Scientist: The target is a DUF3703 domain-containing protein from Pseudobdellovibrionaceae: MNLMRTQFADRAVIRAKSEIESGNHELAWKYLEEAHIFSQPDAGMHLYVHWEMLRLAKQQGNKSELFGQILRLLLAVPSSVFRMYPAGNNGRSNVGLFSPMPLSKRHEKKLNELEKLEKQRIESGGTLQKYQRQHPLTRR

The starting minibinder is: MSPERIAELAERLLELIERDDREGVDRLYRDAAEAGMTLEEFRVFLGRLSQAAQRRAEELGSIELLFRVAIYAAAGMAFMVGYHARRARQ

Folding the sequences together gives this model.
């Protein structure tokens, strides 16, 4: 699993939650969509992103999004474990659960950067990453 | 497998799930694998199932249907991935 990618997804969730607190729901959704794209290979982070999407959908009273997020939440762990998730999917209920979506050029570049950083982390024996790593799933 | 056949199987699976027909679900997965359904075709199948299930659960107001769909879909993932992994080791 790419820990640098998981950390990026976690930071996007943190930004989304800050926007939710500020009432900026459109921007919050953009950060959650970004978090979803990067979270999918990590079963725990994937589940957490859908939990936060579920919470926002409920707060907004959006029933269609809510029902879709319940299904996505329940399928997040199996989808990640069995690698059934589609590339680039933003996790929204108006997009097919298994529909691939093209990555933006910004997201392609970010993904390549994160792969490079993960390779560097592994080659260094993880020393730098241990220093920078926090508890992603406990950082709530 | 044709897209029409995949869509038919997904509709059939949702009917079986609504009736909680576990044996029927198991037979459907086995028959699909033996008929040559690939993992990519299975992903398309899951997409059709998920779309239909989301719509149906919303119409009925049924969170229970979503749980059933998720349980049977996860079981299908385990079965199909395992089936194809065993064949790849031949």
């Amino acid at each position: 699993m790419n820990l640098m990618r998981t950390q990026f997804a976690d930071r996007a969730v943190i930004r989304a939650k800050s926007e939710i607190e500020s009432g900026n729901h459109e921007l919050a959704w953009k950060y959650l969509e970004e978090a979803h794209i990067f979270s999918q290979p990590d079963a725990g982070m994937h589940l957490y992103v859908h939990w936060e999407m579920l919470r926002l959908a409920k707060q907004q009273g959006n029933k269609s999004e809510l029902f879709g997020q319940i299904l996505r939440l329940l399928l997040a762990v199996p989808s990640s474990v069995f690698r059934m998730y589609p590339a680039g999917n933003n996790g929204r209920s108006n997009v097919g659960l298994f529909s691939p979506m093209p990555l933006s050029k910004r997201h392609e570049k970010k993904l390549n950067e994160l792969e490079k950083l993960e390779k560097q982390r592994i080659e260094s024996g993880g020393t730098l990453q241990k220093y920078q790593r926090q508890h992603p799933l406990t950082r709530r | 497998m044709s897209p029409e056949r995949i869509a038919e199987l997904a509709e059939r699976l949702l009917e079986l799930i609504e009736r909680d027909d576990r044996e029927g679900v198991d037979r459907l997965y086995r028959d699909a694998a033996e008929a040559g359904m690939t993992l990519e075709e299975f992903r398309v199948f899951l997409g059709r199932l998920s779309q239909a299930a989301q719509r149906r659960a919303e119409e009925l107001g049924s969170i229970e249907l979503l749980f059933r769909v998720a349980i049977y879909a996860a079981a299908g993932m385990a079965f199909m991935v395992g089936y194809h992994a065993r064949r790849a080791r031949q």

Colleague: Nothing here is measured; structures and outcomes alike are computed predictions.

Scientist: Does G47W with E58I leave binding better or worse than the starting design, our reference?

Colleague: Worse, by prediction. Binder Gly47 only grazes target Phe98, whereas tryptophan lies against Phe98, Ser99 and Pro100. Binder position 58 trades target Ser64 for Phe67. These contacts don't explain the decline.

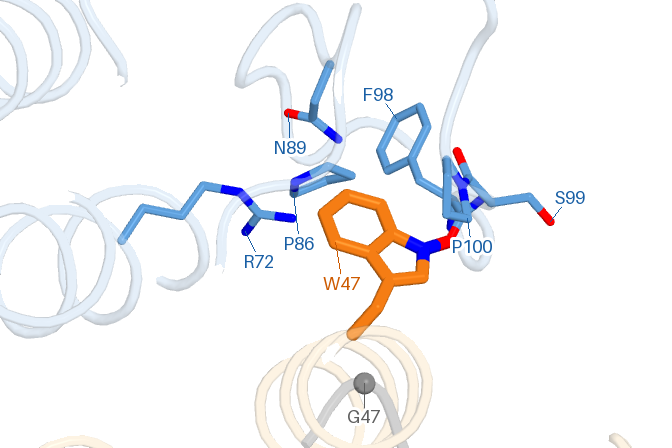
G47W near target Phe98, Ser99 and Pro100, with the old side chain gray, the new one orange and target residues blue. The close-ups each come from a single predicted structure, whose polar contacts are dashed; some don't hold up in repeat predictions, and the text doesn't count them.

Scientist: Would the F42S, L46T variant outcompete the reference?

Colleague: No, it is predicted to lose. Binder Phe42 rests on target Met84, which serine hardly reaches, while threonine keeps leucine's contact with target Phe98. Smaller, polar side chains on helix 3 probably cover this greasy patch poorly.

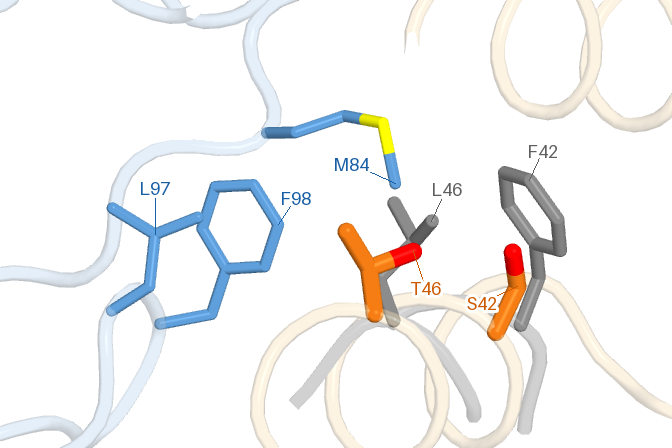
F42S and L46T beside target Met84, Leu97 and Phe98.

Scientist: Does L46M with E58R damage the interface?

Colleague: Yes, predicted binding suffers. Methionine still meets target Phe98, and arginine hydrogen-bonds to target Ser64 and reaches Phe67, but binder Leu66 loses target Leu71. Neither swap can be blamed alone.

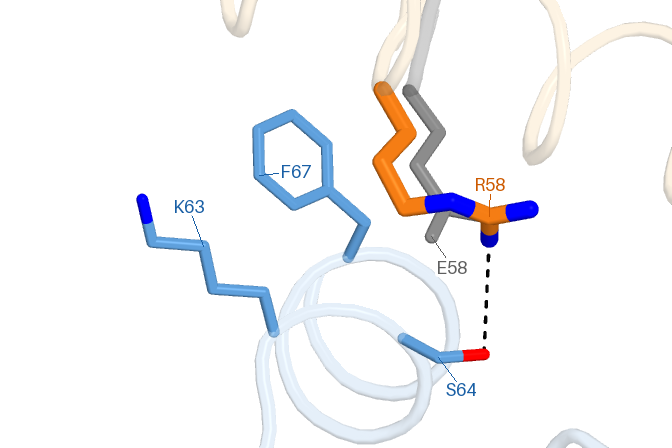
E58R with target Lys63, Ser64 and Phe67.

Scientist: Which way does binding move with L39I and G61S?

Colleague: Neither way appreciably, in the model, so the reference stays. Isoleucine meets target Met84 more fully than leucine, while binder loop position 61 still only skims target Phe67. Binder Val69 replaces Leu66 against target Leu71.

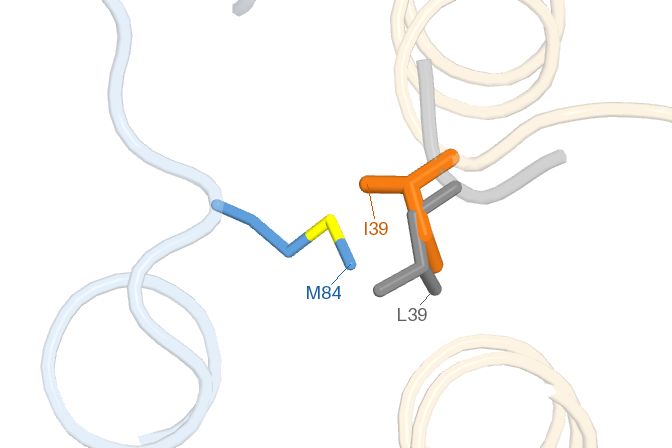
L39I next to target Met84.

Scientist: Is binding better or worse with L66F and A70L?

Colleague: Far worse, as predicted. On binder helix 4, Leu66 normally fits against target Phe67, Ile70 and Leu71, and Ala70 against target Leu74 and Leu75. The variant cannot be placed reliably, perhaps because this snug region has no room for added bulk.

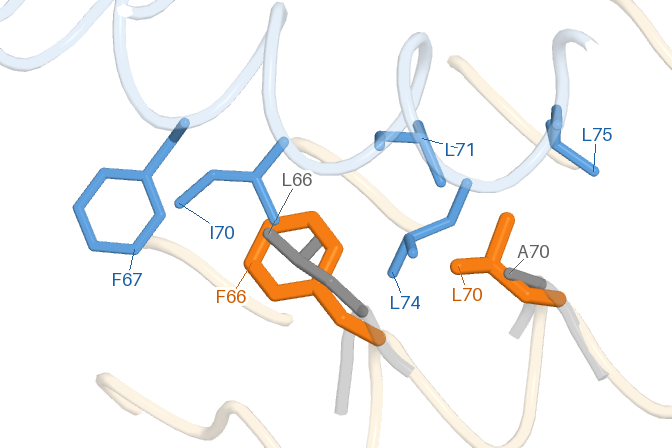
L66F and A70L with target Phe67, Ile70, Leu71, Leu74 and Leu75.

Scientist: Would the A57G variant outcompete the reference?

Colleague: Yes, it is expected to, and it becomes the reference. Both alanine and glycine merely brush target Phe67 from helix 3, and binder Leu66 loses target Leu71, so the contacts leave the gain unexplained.

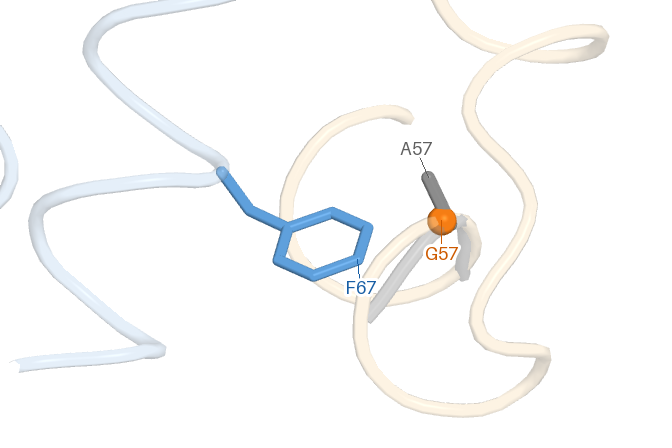
A57G near target Phe67.

Scientist: Do E58R and A78I together harm the interface?

Colleague: Yes, modelled binding suffers greatly. Arginine keeps glutamate's contacts with target Ser64 and Phe67 and adds a hydrogen bond to Ser64. Isoleucine, like alanine, touches target Phe82, and binder Gln51 gains target Gly96. Nothing there accounts for the drop.

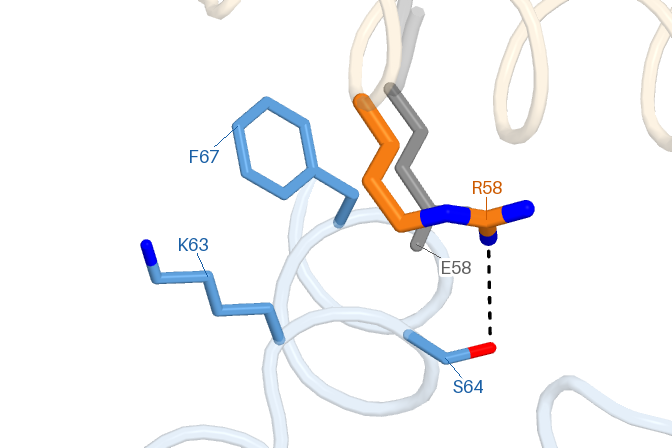
E58R beside target Lys63, Ser64 and Phe67.

Scientist: In which direction does S50E shift binding?

Colleague: Downward, by prediction. Binder Ser50, on helix 3, touches target Leu97. Glutamate adds contact with target Leu71, a salt bridge to Arg72 and a hydrogen bond to Leu97's backbone. Elsewhere, binder Glu58 gains a hydrogen bond to target Ser64, while binder Arg43 loses one to target Met84's backbone. Burying a charge among leucines may cost more than the new bonds repay.

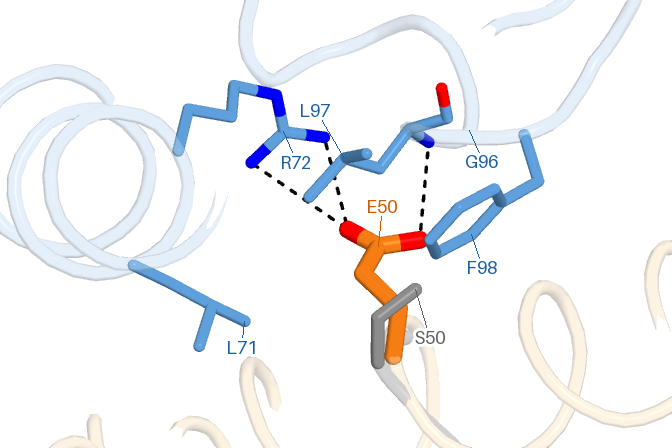
S50E among target Leu71, Arg72, Leu97 and Phe98.

Scientist: Does S50T leave binding better or worse?

Colleague: Better, in the model, and it joins A57G in the reference. Threonine retains target Leu97 and also reaches Phe98. Its extra methyl group plausibly fills hydrophobic space without introducing a charge.

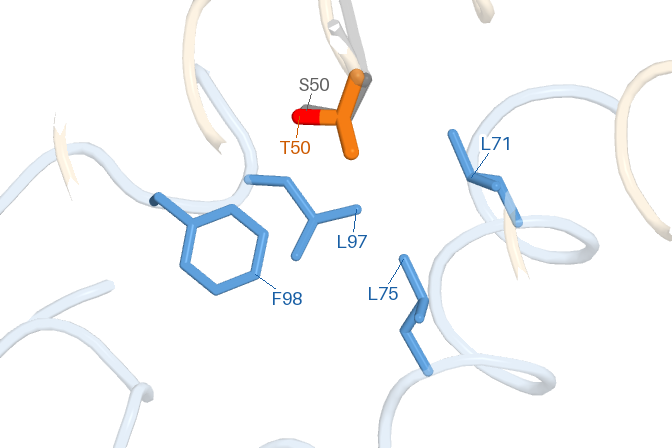
S50T among target Leu71, Leu75, Leu97 and Phe98.

Scientist: Would R43Y with Q54Y beat that reference?

Colleague: No, it is predicted to lose heavily, with no dependable binding pose. Binder Arg43 normally touches target Met84 and hydrogen-bonds to Arg83's backbone. Binder Gln54 sits against target Gly68 and hydrogen-bonds to Arg72 and Ser93's backbone. Bulky tyrosine rings probably cannot reproduce that geometry.

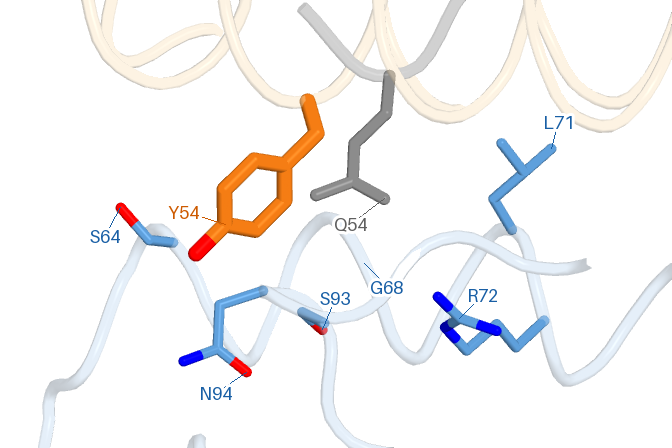
Q54Y with target Gly68, Arg72 and Ser93.

Scientist: Does V81H damage the interface?

Colleague: No, predicted binding holds about level, and the reference keeps valine. Both side chains lean on target Phe82 from helix 4, suggesting this position tolerates some polarity.

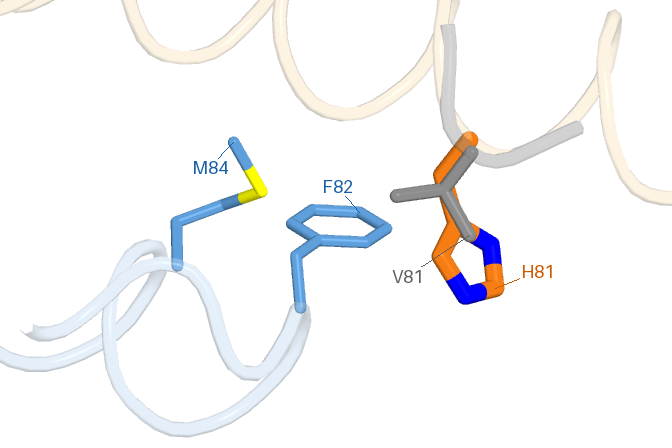
V81H near target Phe82 and Met84.

Scientist: Which way does binding go with E58F and F67V?

Colleague: Upward, as computed, and both swaps enter the reference. Binder Glu58 touches only target Phe67 at this point, whereas phenylalanine spreads across Lys63, Ser64 and Phe67. The binder's own Phe67 largely gives up target Leu74 on becoming valine. The new ring's broader packing may be responsible, but neither swap is tested alone.

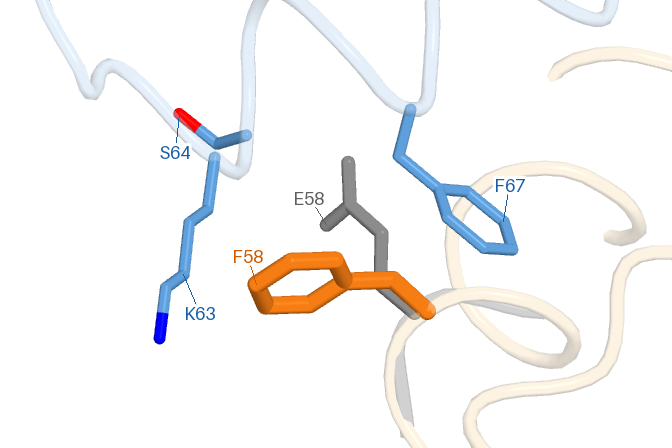
E58F against target Lys63, Ser64 and Phe67.

Scientist: Is A70I better or worse for binding?

Colleague: Far worse, by prediction. Alanine nestles against target Leu74 and Leu75, and with isoleucine no trustworthy arrangement emerges. This lone swap suggests that being hydrophobic is insufficient here; the side chain must also be small.

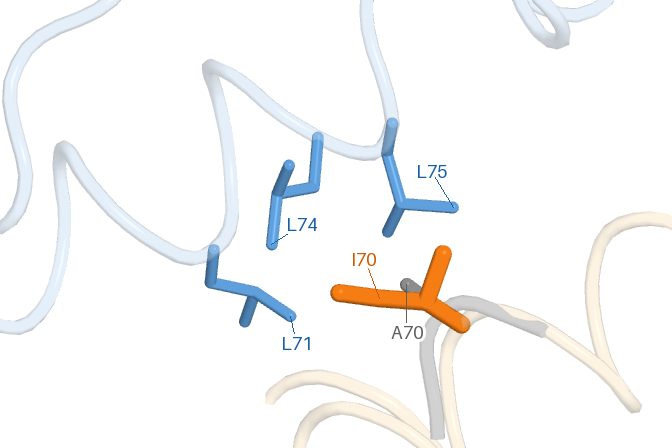
A70I with target Leu71, Leu74 and Leu75.

Scientist: Would A74T outcompete the reference?

Colleague: Plausibly not; they look evenly matched in the model, so alanine stays. Either residue meets target Pro78 from helix 4, apparently with room for threonine's modest branch.

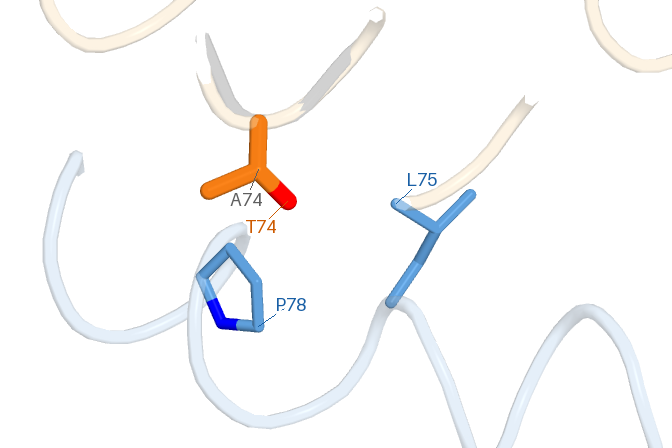
A74T beside target Leu75 and Pro78.

Scientist: Does A78I on its own hurt the interface?

Colleague: Yes, binding is expected to suffer. The contact with target Phe82 persists, and binder Ile63 gains target Phe67, so no lost contact explains it. Isoleucine may fit awkwardly where alanine already reaches the ring.

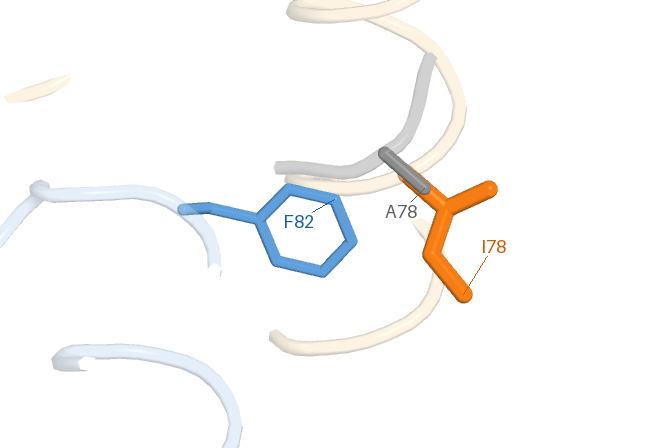
A78I next to target Phe82.

Scientist: What direction does binding take with A70R?

Colleague: Sharply downward, by prediction. Alanine's fit against target Leu74 and Leu75 gives way to a complex too uncertain to interpret. Arginine is probably too large, and it brings charge to an oily surface.

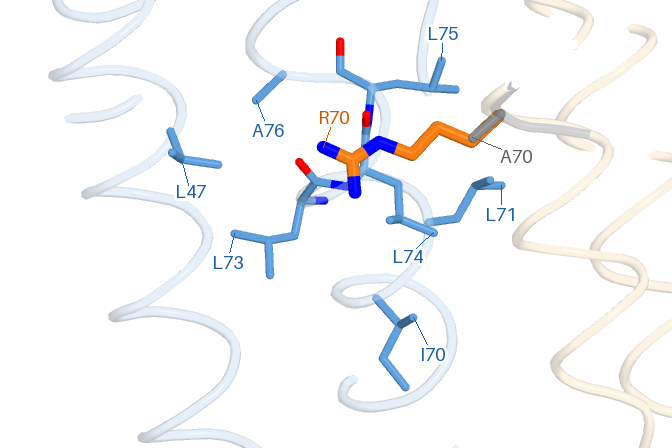
A70R laid onto the earlier design's pose, near target Leu71, Leu74 and Leu75.

Scientist: Which design is best overall?

Colleague: The one carrying S50T, A57G, E58F and F67V, predicted to bind far better than the start: MSPERIAELAERLLELIERDDREGVDRLYRDAAEAGMTLEEFRVFLGRLTQAAQRRGFELGSIELLVRVAIYAAAGMAFMVGYHARRARQ

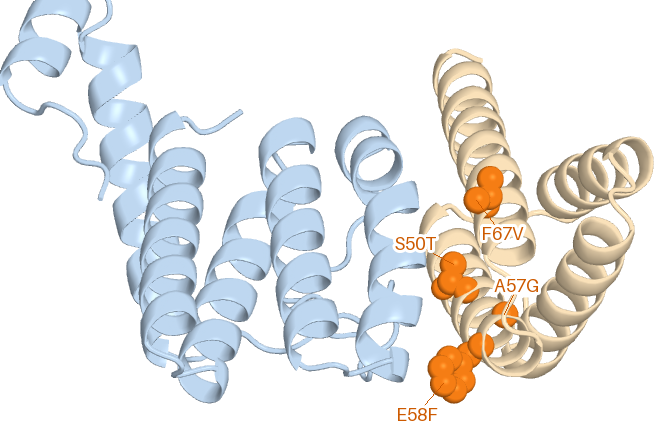
The final complex, with the target pale blue, the binder pale orange and side chains differing from the start as orange spheres.

Scientist: So what does this target want from a binder?

Colleague: The predictions favor a closely fitting, mostly hydrophobic face. On binder helix 3, Phe42 and Leu46 cover target Met84 and Phe98, and small, uncharged Thr50 meets target Leu71, Leu97 and Phe98. Binder Gln54 supplies hydrogen bonds to target Arg72 and Ser93. Glycine is favored at binder position 57, and phenylalanine at 58, at least alongside Val67.

On helix 4, binder Ile63 and Leu66 cover the target around Ile70, while binder Met77 spans target Pro78, Ser79, Phe82, Met84 and Phe98. Alanine is favored at binder position 78 and especially 70, whereas 74 tolerates threonine and 81 histidine.

The predictions argue against enlarging binder Ala70 or Ala78, putting glutamate at 50, making 42 and 46 both small and polar, or placing tyrosines at both 43 and 54. Extra contacts alone are a poor guide, since several variants gain them and are still predicted to bind worse.